Designing a nanobody against the MepS endopeptidase

A phenylalanine in a surface loop marks this site on the murein DD-endopeptidase MepS/murein LD-carboxypeptidase from Eubacteriales. Around it lie polar loops, strands and a helix with charged side chains. Every structure and outcome here is a computed prediction, and none has been confirmed by experiment.

Target sequence: MWGAEGPNSFDCSGFTQYVFKKSVGVSIPRVSRDQSKFGQSVSRSNLQKGDLIFFDTDGSNNGYVSHVGIYMGGNQFIHASSSGKKVIISNMSSYYNSAFVNARRVL

Starting nanobody sequence: DVQLQESGGGLVQAGGSLRLSCAASGSISSLFLVGWWRQAPGKEREFVARINDAGDTFLADSVKGRFTISIDSAENTLALQMNRLKPEDTAVYYCFANDYGEYWGQGTQVTVSS

Here is the predicted structure of the unmutated complex.
């Protein structure tokens, strides 16, 4: 699924860390909550391809970041599944709009 | 640590309006995420509204179109404007902040009479 040195089973923040290091040589924090405070703040309306996008997937609505992906444009983002066994593209529609916490621009 | 203090609660007739305010010990606009939760007697605390550090707002379905959340940077306060209040909105309203921890105010009572 990923390159030879990539993880066989990554959480979402490990996937984003790997991609940024391998693709553009940028180190970002290991943990999704720390990633959510790293870089420049970006509002939902200003999302651009490559922005990190953060979610609260436990339904608490308290802003606890539990998931992260990379915005791809077109209201879509790429992320590692909760099991870490698949990289998938998801739409920002229904569920993920309600789970959205914030976004960050590193590049 | 962040300290939060609510004000603006009270008794109001159904259909009326109230504006809640929350003051923070530091700059409220620099906090990662701030918001409002409420707890009615005998019920669990429930989400009402939140706003993040980029200004994106989110409201519970039960209050959409009636409540507005905002930050007043000049006054350094978080506000909840509550319009078209219903008896079901009766609860203690808590200011909430998330910034490397969860921080809660003491709560302010809102009572909506029918």

Residues are numbered sequentially along each chain, without an antibody numbering scheme. In the starting model, the binder's CDR2 lies against target S41, S43, R44, F100, V101 and R104. Its framework and CDR3 meet the target loop from S60 to G63, while CDR1 and CDR3 reach the helix bearing target R33 and K37. All substitutions are in the binder. Each candidate is made from, and compared with, the best design so far, called the working design.

1. Q: What does L33->G + N98->K do to the starting design? A: The modelled interface improves greatly. In CDR1, binder L33 rests against target G63, whereas the glycine only grazes target N62 and G63. In CDR3, the lysine gives up the asparagine's hydrogen bonds to target R33 and the backbone of target N62 and G63, and lies against target Y64 instead. Binder D53 also gains a hydrogen bond to target N102. Removing the leucine may let the target loop settle more comfortably, but neither substitution can be credited alone. Both enter the working design.

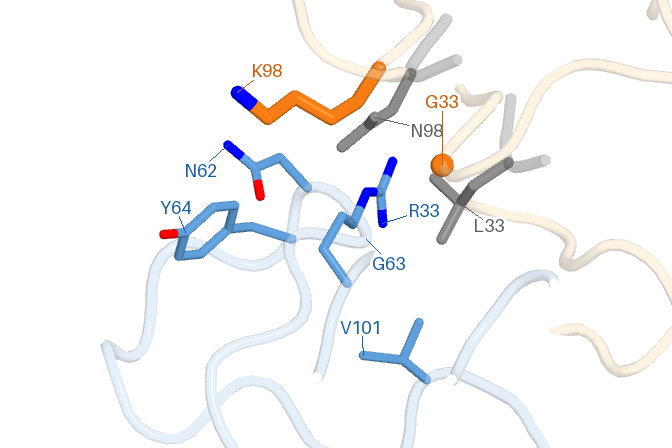
L33->G + N98->K near target R33, N62, G63 and Y64, with old side chains in gray, new ones in orange and target residues in blue. These views use one predicted model apiece and draw its polar contacts as dashes; a bond that most other predictions lack is treated as absent in the text.

2. Q: How does G33->N + D56->G fare? A: This candidate is expected to be a much weaker binder. The asparagine forms a hydrogen bond to the backbone of target G63. In CDR2, however, binder D56 lies against target S43 and R44 and hydrogen bonds to the R44 backbone, and glycine keeps no lasting contact there. Binder E102 also loses its hydrogen bond to target N62. The missing aspartate is a plausible cause, though crowding at binder position 33 could contribute.

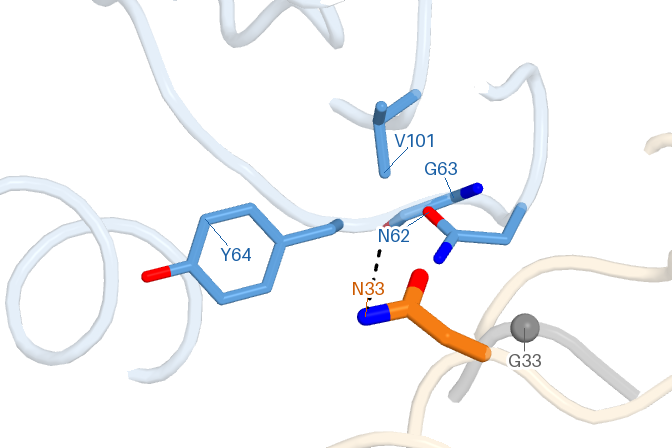
G33->N beside target N62, G63, Y64 and V101.

3. Q: What follows from D56->N? A: It is predicted to destabilize the complex severely. No reliable binding arrangement emerges, so the asparagine's contacts cannot be described. The substitution keeps nearly the same shape but removes the charge and turns a hydrogen bond acceptor into a donor. This suggests that the carboxylate matters beside target S43 and the positively charged target R44.

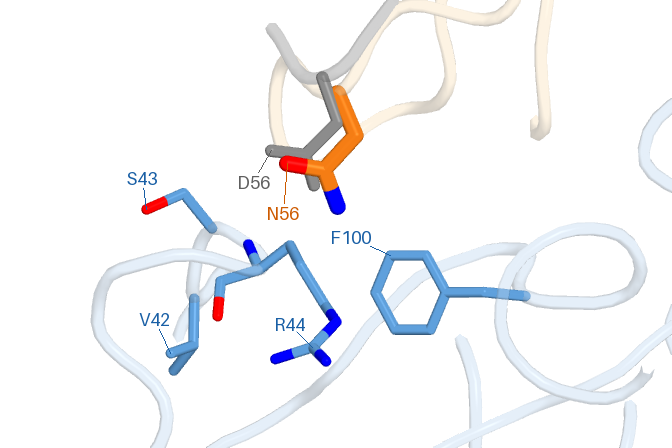
D56->N near target S43, R44 and F100, with the variant overlaid on the earlier design's pose.

4. Q: What is the effect of K98->H in CDR3? A: The calculation strongly disfavors it. The lysine lies along target Y64, but with histidine the model cannot place the binder with confidence. A shorter, stiffer and mostly neutral ring may be unable to follow the target loop as a flexible lysine does.

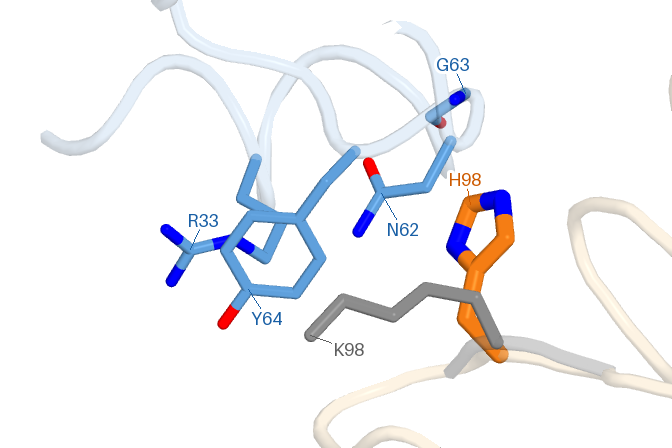
K98->H near target R33, N62, G63 and Y64.

5. Q: How does the complex respond to A54->V in CDR2? A: The modelled interface deteriorates sharply. The alanine's methyl group fits against target V42 and S43, while the valine variant has no dependable pose. A branched side chain may be too bulky here, and could disturb the neighbouring binder residues D53 and D56.

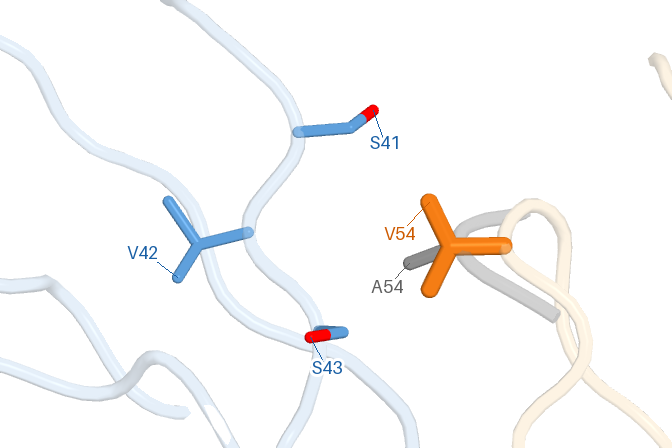
A54->V beside target S41, V42 and S43.

6. Q: What happens with D56->E? A: A much weaker binder is expected. Glutamate keeps the charge, the contact with target S43 and R44, and the hydrogen bond to the R44 backbone, so the local contacts do not explain the result. Farther away, binder W37 loses contact with target N61, and binder E102 loses its hydrogen bond to target N62. The extra methylene may shift the whole binder, which would mean that length matters here as well as charge.

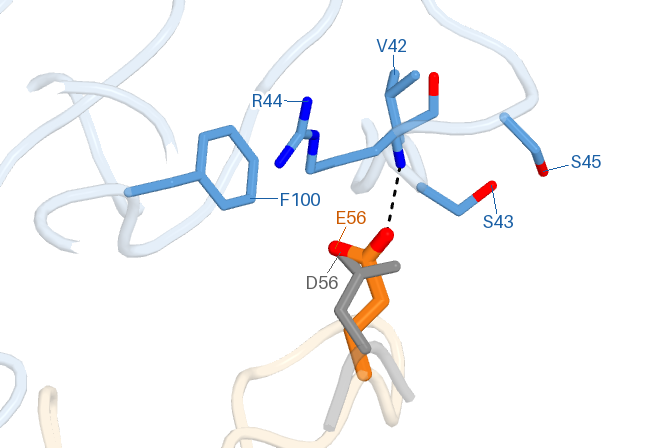
D56->E beside target V42, S43, R44 and F100.

7. Q: What does R50->G + F96->L bring? A: The pair is heavily disfavored by the calculation. In the working design, binder R50 in CDR2 hydrogen bonds to the backbone of target F100, and binder F96 in CDR3 presses against target N62. The variant yields no trustworthy pose. Shrinking both side chains probably leaves the interface underfilled, and their shares of the loss cannot be separated.

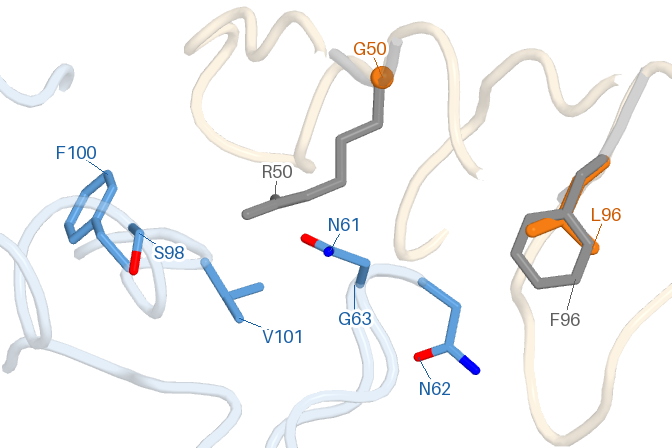
R50->G + F96->L near target N61, N62 and F100, with the variant overlaid on the earlier design's pose.

8. Q: How does F32->E + G101->S compare? A: It is predicted to stabilize the complex. In CDR1, binder F32 leans on target K37, and the glutamate instead forms salt bridges with target R33 and K37. Binder position 101 in CDR3 has no lasting target contact as either glycine or serine. There are costs: binder D99 loses its salt bridge with target K37, and binder K98 leaves target Y64 and sits near the like charge of target R33. The new charge pairing may drive the gain, although serine could also help by restraining CDR3. Both substitutions join the working design.

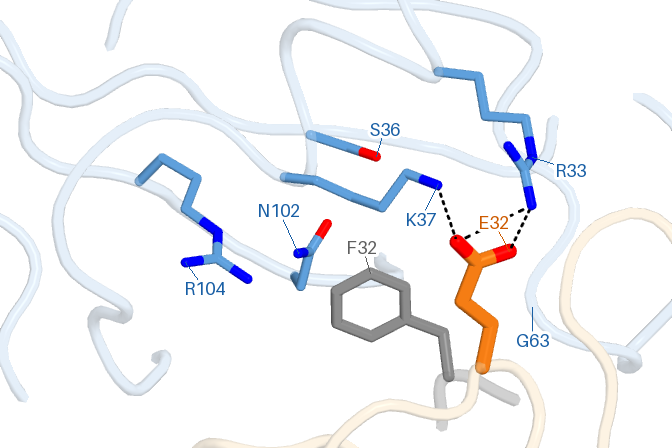
F32->E near target R33, S36, K37 and N102.

9. Q: What comes of R50->G + D53->H? A: The complex is predicted to be far less stable, and its arrangement becomes uncertain. Glycine cannot make the arginine's hydrogen bond to the backbone of target F100. Histidine replaces an aspartate that hydrogen bonds to target S41 and forms a salt bridge with target R104, and it offers no negative charge in return. Either loss in CDR2 could be responsible.

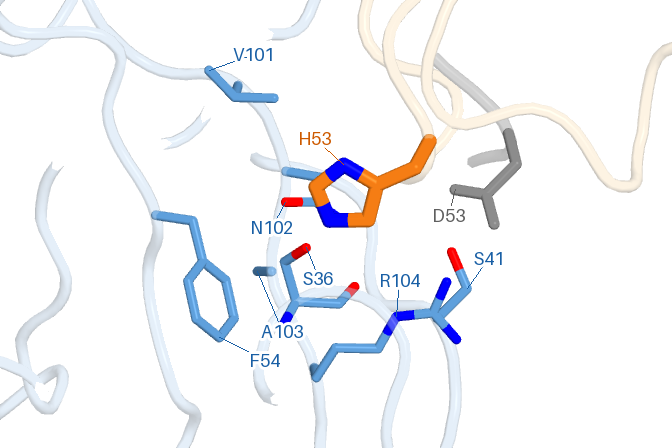
D53->H near target S41, N102 and R104, with the variant overlaid on the earlier design's pose.

10. Q: What is the result of E32->S + D56->E? A: The modelled interface deteriorates greatly. Serine touches target N102 but gives up the salt bridges with target R33 and K37. The glutamate at binder position 56 gains a salt bridge with target R44 and loses contact with target F100, while binder W37 again leaves target N61. Since D56->E fares badly alone in candidate 6, this result says little about the serine. An added salt bridge is no guarantee of a better predicted interface.

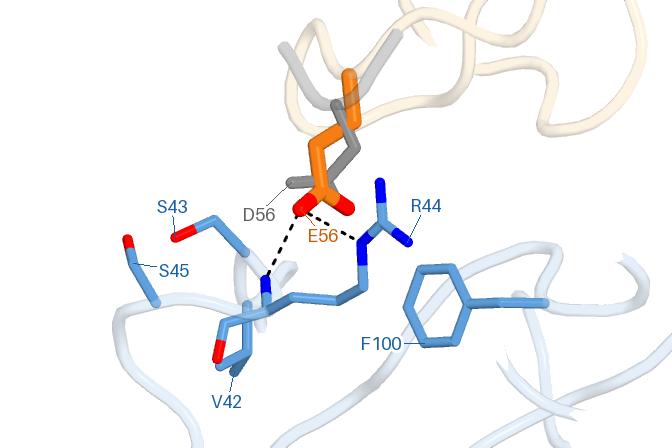
D56->E beside target S43, R44, S45 and F100.

11. Q: Where does F58->H + Y100->I lead? A: The candidate is expected to bind far more weakly, and the model finds no convincing placement for it. Binder F58 in CDR2 rests on target F100, an aromatic pairing that a smaller, more polar histidine may serve poorly. Binder Y100 in CDR3 lies against target R33 and hydrogen bonds to it, a bond the isoleucine side chain cannot make. The two effects are not separated.

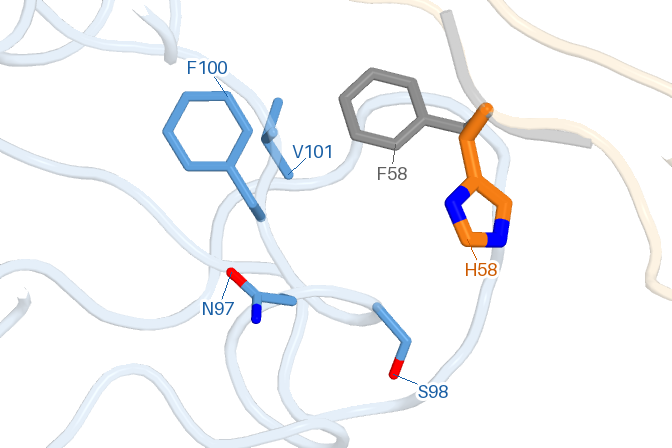
F58->H near target S98, F100 and V101, with the variant overlaid on the earlier design's pose.

12. Q: What does Y100->D do? A: The modelled interface is essentially unchanged. A salt bridge with target R33 replaces the tyrosine's hydrogen bond and close contact with that residue. The exchange appears even, suggesting that binder position 100 needs no aromatic ring if it can still engage the target through a polar group. The working design keeps its tyrosine.

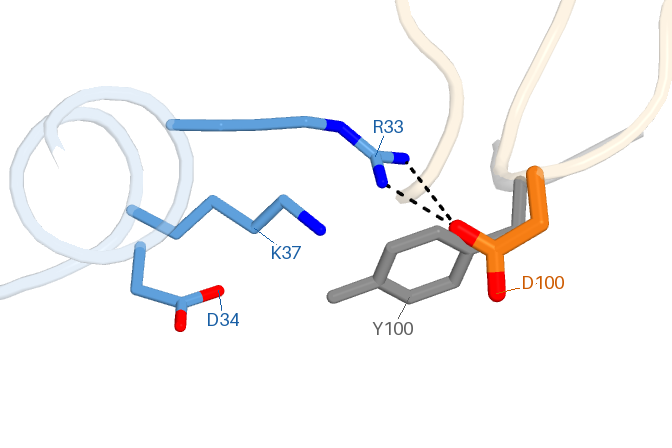
Y100->D near target R33, D34 and K37.

13. Q: How does R50->G + D53->L turn out? A: The calculation disfavors it by a wide margin and gives no reliable pose. The side chain that bonds to the backbone of target F100 is again missing, and leucine cannot replace the aspartate's polar links to target S41 and R104. Every candidate containing R50->G does poorly, which points to the arginine, but each also carries another substitution.

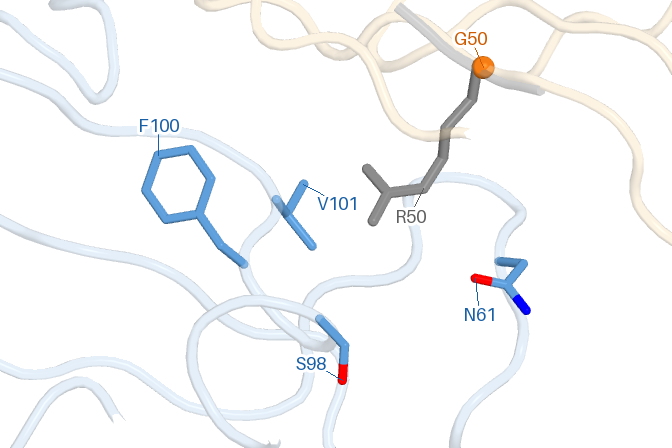
R50->G near target N61, S98, F100 and V101, with the variant overlaid on the earlier design's pose.

14. Q: What is the outcome of G33->V + K98->D? A: A large destabilization is predicted, with no well-defined complex. Binder K98 touches target N62 and sits near target R33, so on charge alone an aspartate might seem suitable. However, it is much shorter than lysine, and valine adds bulk where glycine just brushes target N62 and G63. Either change could spoil the fit to this loop.

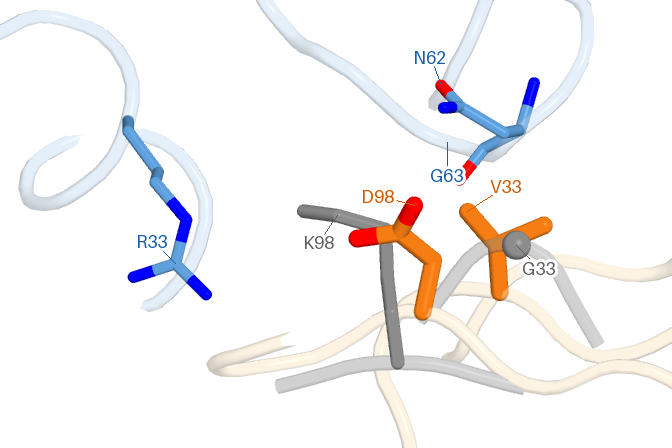
G33->V + K98->D near target R33, N62 and G63, with the variant overlaid on the earlier design's pose.

15. Q: What about G33->R by itself? A: This is expected to be a far weaker binder, and its position on the target is unresolved. Arginine brings a long, positive side chain close to target N62 and G63, with the positive target R33 and K37 nearby. Repulsion may contribute, but limited room would better fit the whole series, since designs with leucine, asparagine or valine here also trail their glycine counterparts, albeit with other changes present.

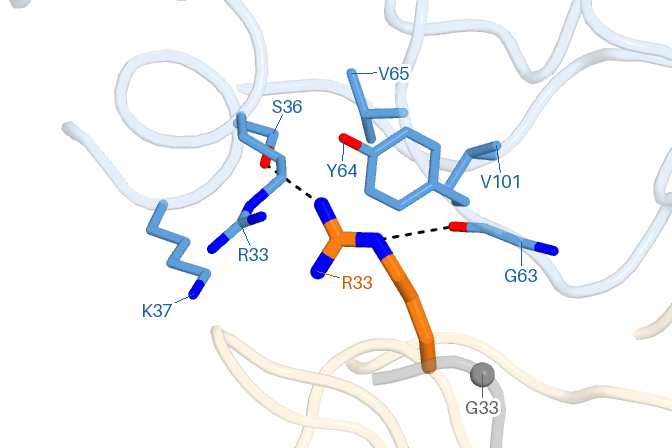
G33->R near target R33, K37, G63 and V65.

16. Q: What does E32->L do in CDR1? A: The modelled interface improves. Leucine gives up the salt bridges with target R33 and K37 and nestles against target G63, V101 and N102. Binder D53 and E102 regain their hydrogen bonds to target N102 and N62, respectively, and binder K98 is no longer close to target R33. A compact hydrophobic contact appears to be worth more here than exposed charge pairs, which compete with water. The leucine enters the working design.

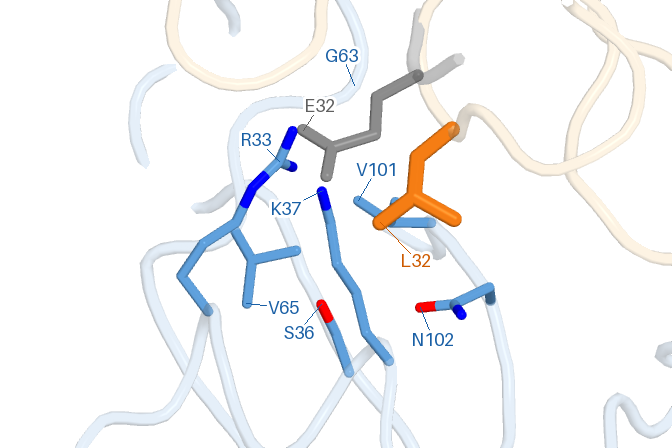
E32->L near target R33, K37, G63, V101 and N102.

The best design overall is candidate 16, which carries F32->L + L33->G + N98->K + G101->S relative to the start. It is expected to be a much stronger binder than the starting nanobody, and its interface is modelled with confidence.

Final nanobody sequence: DVQLQESGGGLVQAGGSLRLSCAASGSISSLLGVGWWRQAPGKEREFVARINDAGDTFLADSVKGRFTISIDSAENTLALQMNRLKPEDTAVYYCFAKDYSEYWGQGTQVTVSS

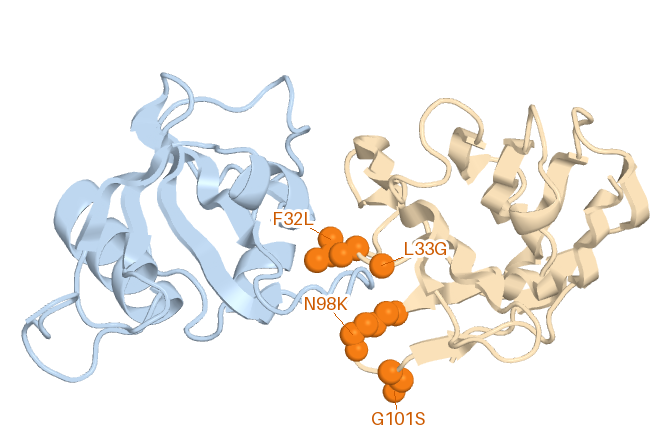
The whole final complex, with the target in pale blue, the binder in pale orange and side chains that differ from the start as orange spheres.

For this target, the predictions favor keeping the binder's CDR2 intact. The clearest cases are aspartate at binder position 56, with both its charge and its short reach beside target S43 and R44, and a small alanine at position 54. Binder D53 pairs with target R104, binder R50 and N52 bond to the backbone of target F100 and V101, and binder F58 covers target F100. These look worth preserving, although N52 is never varied and the others change only in pairs.

In CDR1, the predictions favor leucine at position 32, against target G63, V101 and N102, and glycine at position 33. In CDR3 they favor a long, flexible lysine at position 98 beside target N62, and accept either tyrosine or aspartate at position 100 near target R33 and D34. Binder W37, F47, F96 and E102 also hold target N61 and N62 in the final model, while the contribution of binder S101 is unresolved. The calculations argue against adding bulk at binder positions 33 and 54, lengthening or neutralizing binder D56, and choosing a substitution merely because it offers a salt bridge.